Engineer: The target is a nonstructural protein from unclassified Microviridae, possibly just one domain of it: MKHVVCAVRDSAMGAYMRPFFVPSTGMAVRSFSDEVNRKGEDNAIASHPEDYEIWHVADFDDVSGAFVSPDVGCVRLARAKDLVKEAL

The starting nanobody, numbered sequentially along its chain, is: QVQLQESGGGLVQPGGSLRLSCAASGSINSNYDVGWYRQAPGKQREPVAISDWLGKLIYAEPVKGRFTISRDNAQNKVYLQMNSLKPEDTAVYYCWLSRVLTGRESWGQGTQVTVSS

Co-folded model of the target and the binder:
Amino acid sequence: MKHVVCAVRDSAMGAYMRPFFVPSTGMAVRSFSDEVNRKGEDNAIASHPEDYEIWHVADFDDVSGAFVSPDVGCVRLARAKDLVKEAL
Amino acid sequence: QVQLQESGGGLVQPGGSLRLSCAASGSINSNYDVGWYRQAPGKQREPVAISDWLGKLIYAEPVKGRFTISRDNAQNKVYLQMNSLKPEDTAVYYCWLSRVLTGRESWGQGTQVTVSS
Repeated sequence: MKHVVCAVRDSAMGAYMRPFFVPSTGMAVRSFSDEVNRKGEDNAIASHPEDYEIWHVADFDDVSGAFVSPDVGCVRLARAKDLVKEAL
Repeated sequence: QVQLQESGGGLVQPGGSLRLSCAASGSINSNYDVGWYRQAPGKQREPVAISDWLGKLIYAEPVKGRFTISRDNAQNKVYLQMNSLKPEDTAVYYCWLSRVLTGRESWGQGTQVTVSS
């Protein structure tokens, strides 16, 4: 079975944060959107949405034990700035 | 920064039970892994029970069937029900959480659990 691996990318630094497993790329985007819009302290993603993206970076095959790149390479799933909800 | 405060530790006889609580100063939602670690004298801190962000419960082998983790996201609390306690469960127990999307961790101050005759 293949397991989806995603990571937040800090485009100002040109680096990916710690990758994480998630059931689907759709759930990764939903969780990222929730973090973009979370009120509270210590939230660089919400404070600087121009700098953060959510990426599909690999699949993990639990039969072979291999991490494999998506066929088309890493895929940007969304940019934080496009997920900010307007206050109204 | 989320701050964590444990309570419910103490001295208990072998075979007894304790319920640990952890209060978080900020909202804990589905984007956090939460759990309990422990550190016995002269040993490394080790995971005890984790409730991951997807609802999976993971227990260290020595505590399976005796300990139950739960979380109450509405009240920002994490619990550890410890039954059938043994002297080898004596340790400082730490509440722990990690933001899944960033990997940032928060730790409590710890609460002492002592299981002794």

Analyst: Every structure and outcome here is a computed prediction, with no measured affinity behind it.

Engineer: For binding to the target, is the N31L+L54P mutant an upgrade or a downgrade?

Analyst: A large predicted downgrade. The binder's Asn31, in CDR1, hydrogen-bonds to the backbone of target Ser31, which a leucine side chain cannot do. Leu54, in CDR2, rests against target Pro23 and Met27, and proline may distort that loop. The mutant has no reliable pose, so both explanations are inferences.

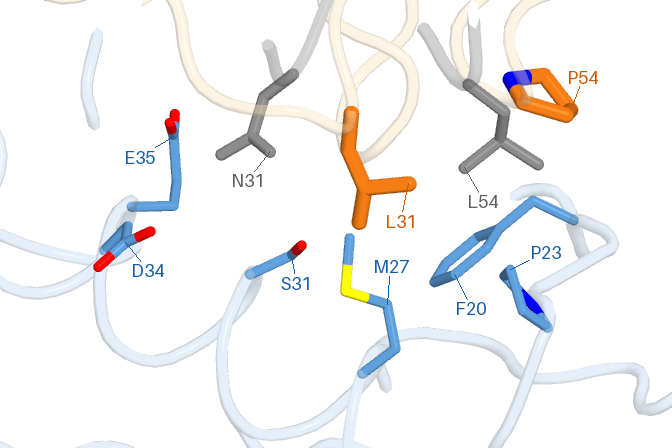
N31L+L54P near target Pro23, Met27 and Ser31, with old side chains gray, new ones orange and target residues blue. Each close-up shows one of several predicted models, with close polar atoms joined by dashes; the discussion ignores those that don't recur across predictions.

Engineer: Does L54Y+R99S represent an improvement in binding?

Analyst: No, a predicted regression, with uncertain placement. Arg99, in CDR3, forms a salt bridge with target Glu35 and hydrogen-bonds to the backbone of Glu41 and Asp42, though it sits near the like-charged Arg38. Serine lacks that charge and reach, and tyrosine may crowd Leu54's spot.

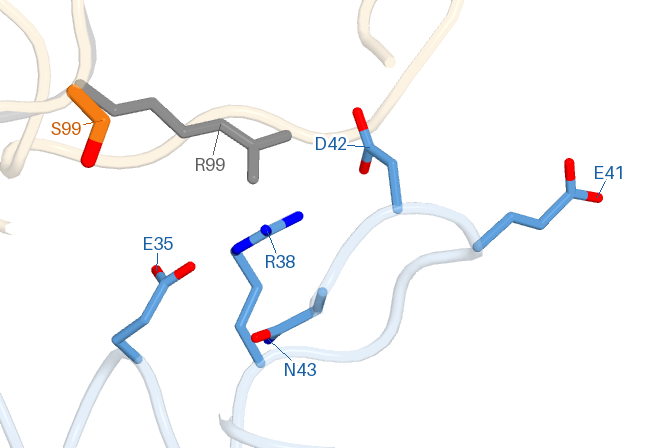
R99S beside target Glu35, Arg38, Glu41 and Asp42.

Engineer: Would N31Y+L101I outcompete the parent sequence for the target?

Analyst: No, plausibly it would lose. Leu101, in CDR3, nestles against target Val8, Phe20 and Glu35. Isoleucine is equally hydrophobic but branches nearer the backbone, so it may fit less well, while Tyr31 puts a bulky ring in place of a small hydrogen-bonding group. No dependable pose emerges to check either idea.

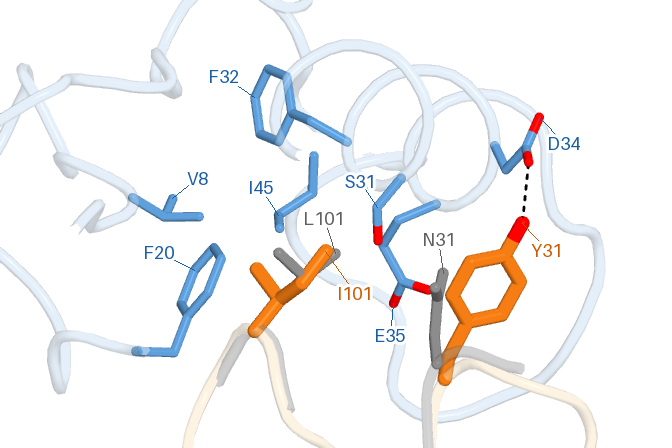
N31Y+L101I among target Val8, Phe20, Ser31 and Glu35.

Engineer: Would N31L+G103W hurt how this binder sticks?

Analyst: Yes, it's predicted to hurt badly, and the model cannot place it with confidence. Asn31's hydrogen-bonding side chain goes again. Gly103, in CDR3, only grazes target Arg18, but tryptophan may cost the loop room or flexibility.

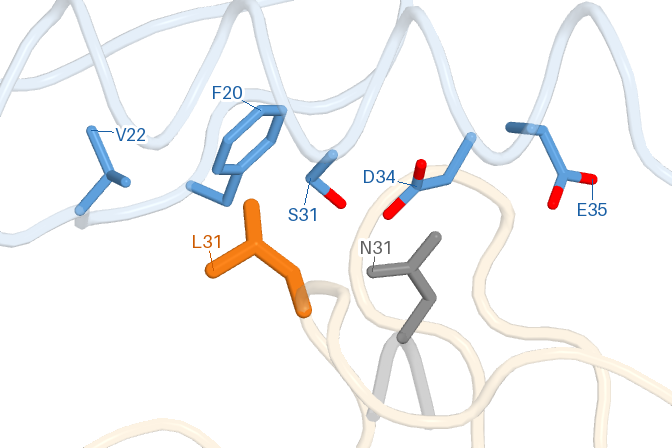
N31L near target Ser31, Asp34 and Glu35.

Engineer: Before I put R99Y+G103W on the order sheet, does it hurt binding?

Analyst: Yes, predicted binding suffers. Tyrosine cannot replace Arg99's salt bridge to target Glu35, and Trp103 again adds bulk at a glycine. With the pose unresolved, I can't divide the blame.

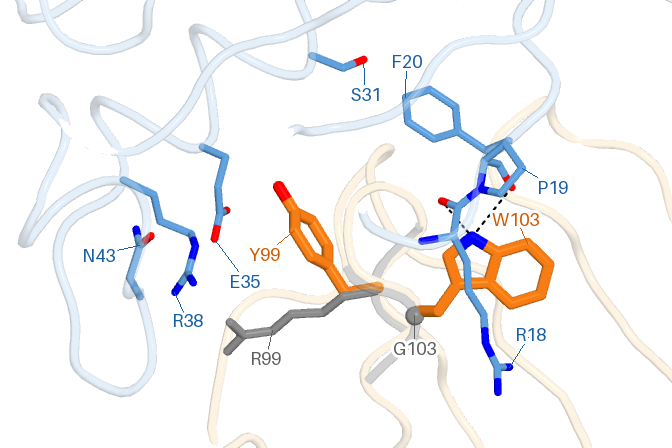
R99Y+G103W near target Arg18, Glu35 and Arg38.

Engineer: Is S98T+V100P an improvement over the parent sequence?

Analyst: No, it's predicted to be a long step backward. In CDR3, Ser98 just brushes target Arg18, and Val100 lies against target Phe20. Proline removes a backbone NH and restricts the loop, which could disturb neighbouring Leu101. That is conjecture without a trustworthy pose, and threonine may contribute.

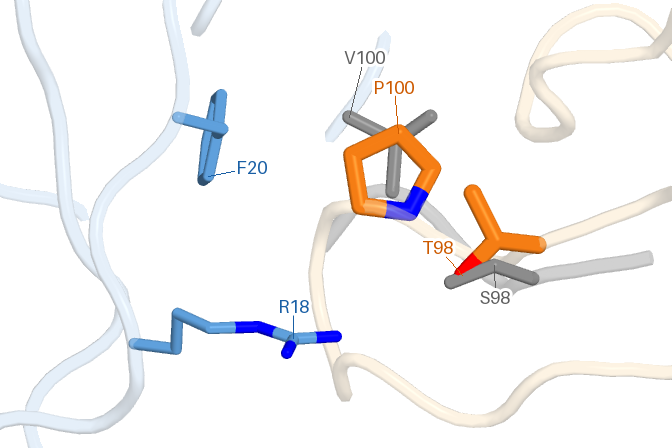
S98T+V100P beside target Arg18 and Phe20.

Engineer: Is N29E+S98Q an upgrade or a downgrade?

Analyst: Neither; a sideways move in the predictions. The longer Gln98 reaches target Arg18, packing and hydrogen-bonding there, while Glu29 in CDR1 loses Asn29's faint touch on target Arg38. Elsewhere, the binder's Gln1 meets Asp42, Val100's backbone bonds to Arg18, and Leu101 reaches target Ser31, but Arg99 loses its bond to Asp42's backbone. The added contacts bring no net gain, so the parent sequence stays.

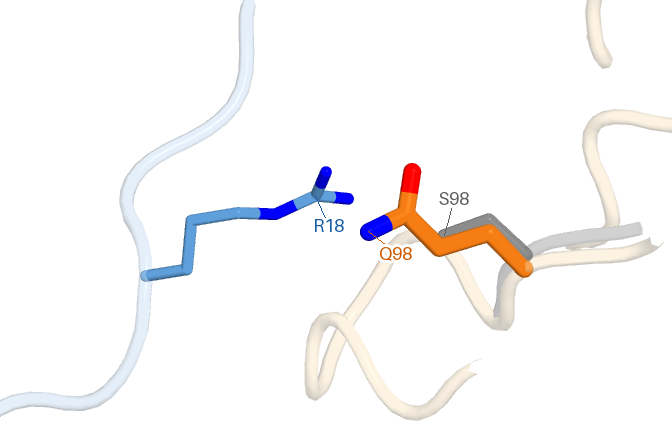
S98Q beside target Arg18.

Engineer: Does L54F+L101K improve binding?

Analyst: No, a severe predicted regression, with no settled pose. Lysine brings a charge to Leu101's place against target Val8 and Phe20, probably a costly burial even with Glu35 nearby. Phenylalanine may also fit poorly against target Pro23 and Met27.

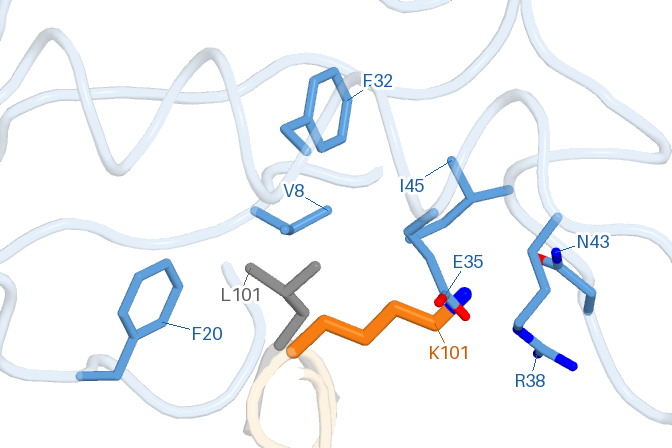
L101K, laid onto the parent sequence's pose, near target Val8, Phe20 and Glu35.

Engineer: Would S30P+S98D outcompete the parent sequence?

Analyst: Yes, plausibly it would. Asp98 turns serine's glancing contact into a salt bridge with target Arg18. Position 30, in CDR1, has no steady contact before or after, though proline may stiffen the loop. Asn29 gains contacts with target Glu35 and Arg38, and Leu101 with Phe32, while Arg99 loses its bond to Asp42's backbone. The charge pairing is an appealing explanation, but isn't isolated. Both edits enter the parent sequence.

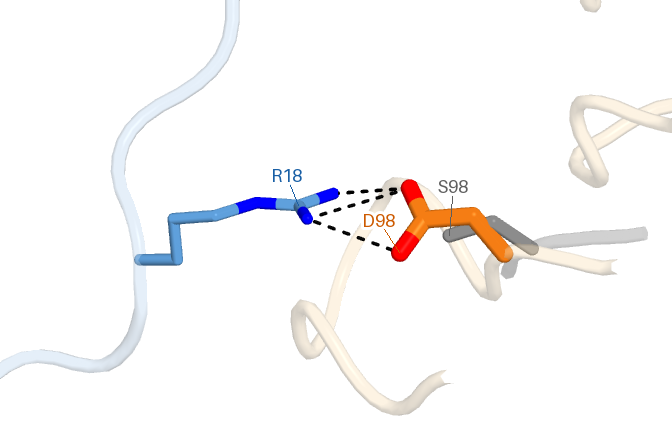
S98D beside target Arg18.

Engineer: Would Y32V+D52E hurt how the binder sticks?

Analyst: No, it should help a great deal, according to the model. In CDR1, Val32 gives up Tyr32's hydrogen bond to target Arg38. Position 52, in CDR2, makes no lasting contact with either acid. Pro30 now leans on target Asp34, while Asn29 loses its Glu35 and Arg38 contacts. These changes don't explain so large a gain; the loops may simply sit better. Both edits are carried forward.

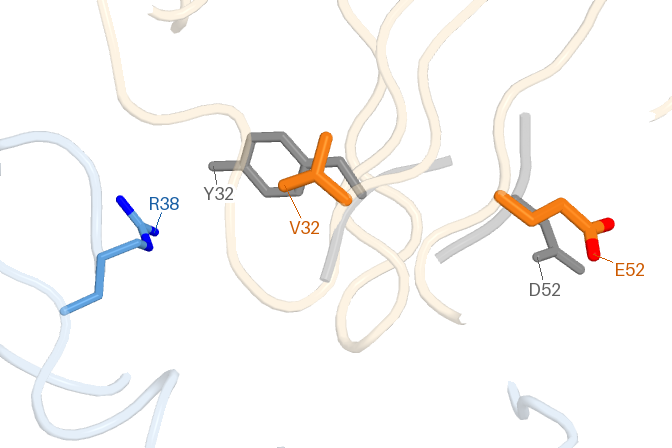
Y32V+D52E with target Arg38.

Engineer: Before I order L54S+R99T, does it hurt binding?

Analyst: Yes, predicted binding suffers heavily, and the pose is in doubt. Serine removes Leu54's hydrophobic contact with target Pro23. In the current parent sequence, Arg99's only notable interaction is an unfavorable closeness to target Arg38, yet removing that charge doesn't rescue this pair. Arginine may still serve some purpose, or Ser54 may account for the loss.

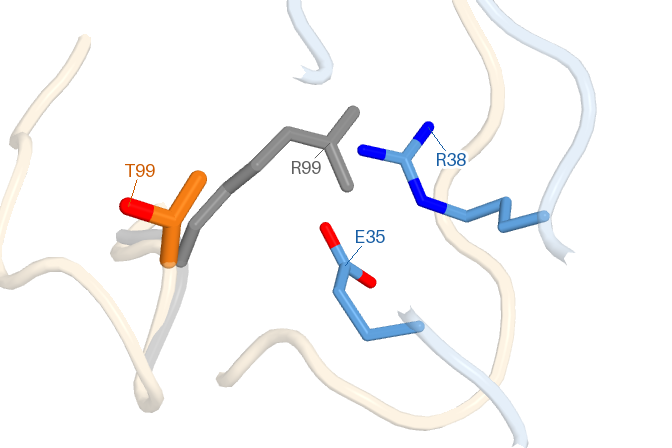
R99T near target Glu35 and Arg38.

Engineer: Is D98Q+L101F an improvement over the parent sequence?

Analyst: No, a predicted step backward. Gln98 touches target Arg18 but forfeits the salt bridge. Phe101 keeps leucine's contacts with target Val8, Phe20, Ser31, Phe32 and Glu35, and adds Ile54. However, Pro30 leaves target Asp34 and Asn31 loses a hydrogen bond to target Ser31. The larger ring may nudge CDR1 away, or the lost charge may matter more.

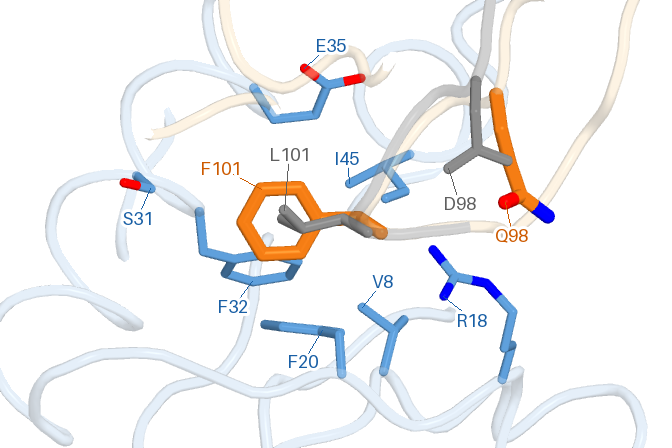
D98Q+L101F among target Val8, Arg18, Phe20 and Phe32.

Engineer: Is V100Q+L101I an upgrade or a downgrade?

Analyst: A steep downgrade, as modelled. Val100 packs against target Phe20 and bonds through its backbone to Arg18, whereas Gln100 only skims both. Ile101 keeps target Phe20, Ser31 and Glu35 but misses Val8 and Phe32, and Trp53 in CDR2 loses target Val22. The hydrophobic centre of the interface appears to loosen.

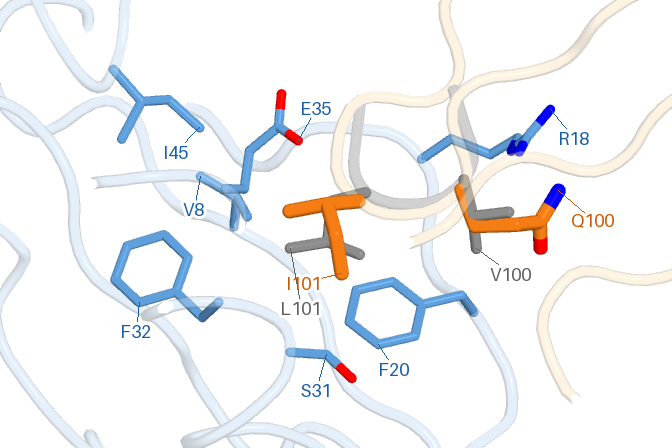
V100Q+L101I near target Val8, Arg18, Phe20 and Phe32.

Engineer: Does P30Y+L101N represent an improvement?

Analyst: No, a major predicted regression. Asparagine is close to leucine in size but polar, probably a poor partner for target Val8, Phe20 and Phe32. Tyrosine also replaces the rigid Pro30 that rests on target Asp34. The mutant's position is too uncertain to say which contacts survive.

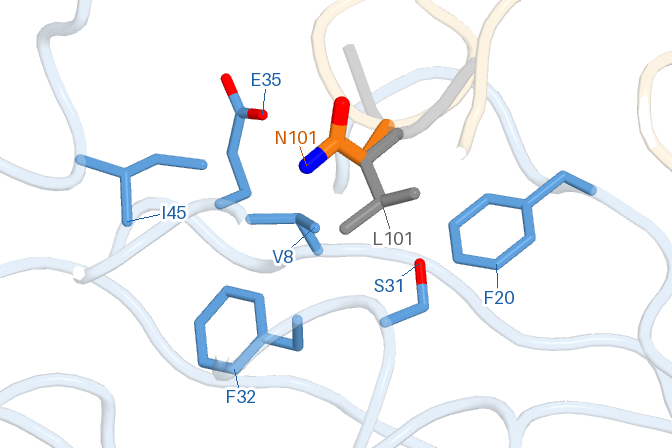
L101N among target Val8, Phe20 and Phe32.

Engineer: Would L54M+G103F outcompete the parent sequence?

Analyst: No, it would plausibly lose. Met54 keeps leucine's contact with target Pro23 and extends to Met27. Phe103 lies against target Arg18, which glycine hardly reaches, and the binder's Thr102 gains target Ile45. Leu101 loses target Ser31, but the contacts don't clearly explain the decline. Strain from replacing glycine is one possibility.

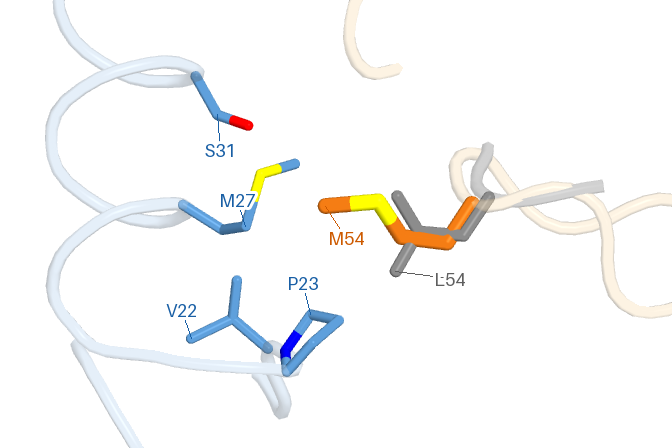
L54M near target Pro23 and Met27.

Engineer: Would D33S+V34I hurt how the binder sticks?

Analyst: No, it's actually predicted to help. Neither CDR1 position holds a steady target contact before or after, and Asn31 even loses one hydrogen bond to target Ser31. Removing a charge and enlarging a hydrophobic side chain might support the loops better, but the contacts offer no explanation. Both edits are kept.

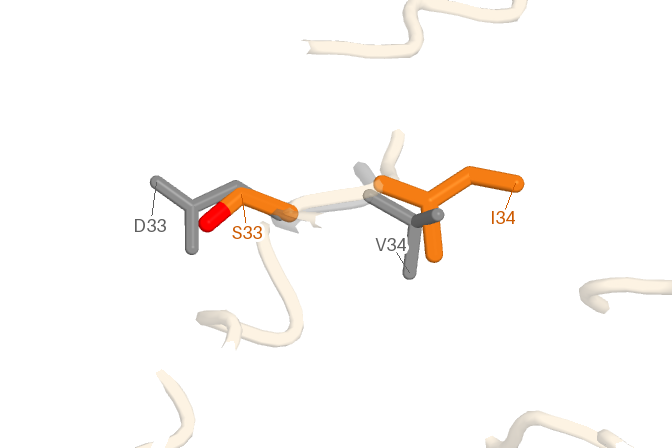
D33S+V34I, with no target residue close enough to be drawn.

Engineer: Which design comes out best overall?

Analyst: The one carrying S30P+Y32V+D33S+V34I+D52E+S98D. It is predicted to bind far better than the start, with a confidently modelled interface: QVQLQESGGGLVQPGGSLRLSCAASGSINPNVSIGWYRQAPGKQREPVAISEWLGKLIYAEPVKGRFTISRDNAQNKVYLQMNSLKPEDTAVYYCWLDRVLTGRESWGQGTQVTVSS

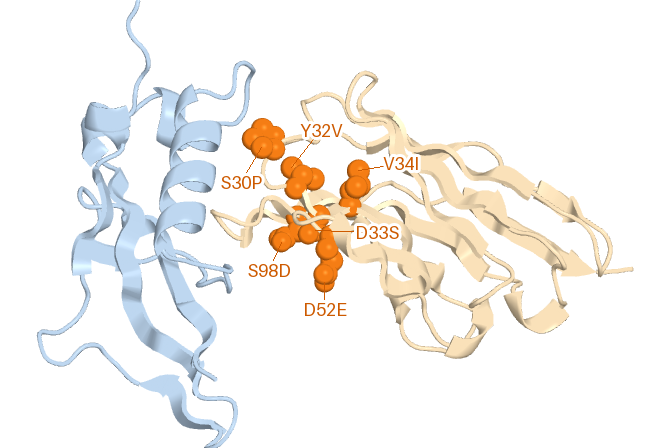
The whole final complex, with the target pale blue, the binder pale orange and side chains that differ from the start as orange spheres.

Engineer: So what does this target want from a binder?

Analyst: The predictions favor a hydrophobic centre with matched charges around it. Binder Leu101 sits against target Val8, Phe20, Ser31, Phe32 and Glu35. Val100 and Trp53 also cover Phe20, with Trp53 extending to Val22, while Leu54 meets Pro23 and Thr102 meets Met17.

Around that centre, they favor an acid at binder position 98 for target Arg18, and Arg104 paired with target Asp42, which Gln1's backbone also bonds. Asn31 supplies a small polar group for Glu35 and the backbone of target Ser31, and Pro30 rests on Asp34 and Arg38. Positions 32, 33, 34 and 52 deserve attention too, since predicted gains come with edits there that leave no steady contact of their own.

The predictions argue against polar or charged side chains at 100 and 101, proline at 54 or 100, and bulky rings at 103. Every mutant replacing Asn31, Leu54, Arg99 or Leu101 fares worse, even with a similar side chain, and despite Arg99's closeness to target Arg38. Since all edits come in pairs, these preferences remain inferences, and extra contacts alone do not guarantee better predicted binding.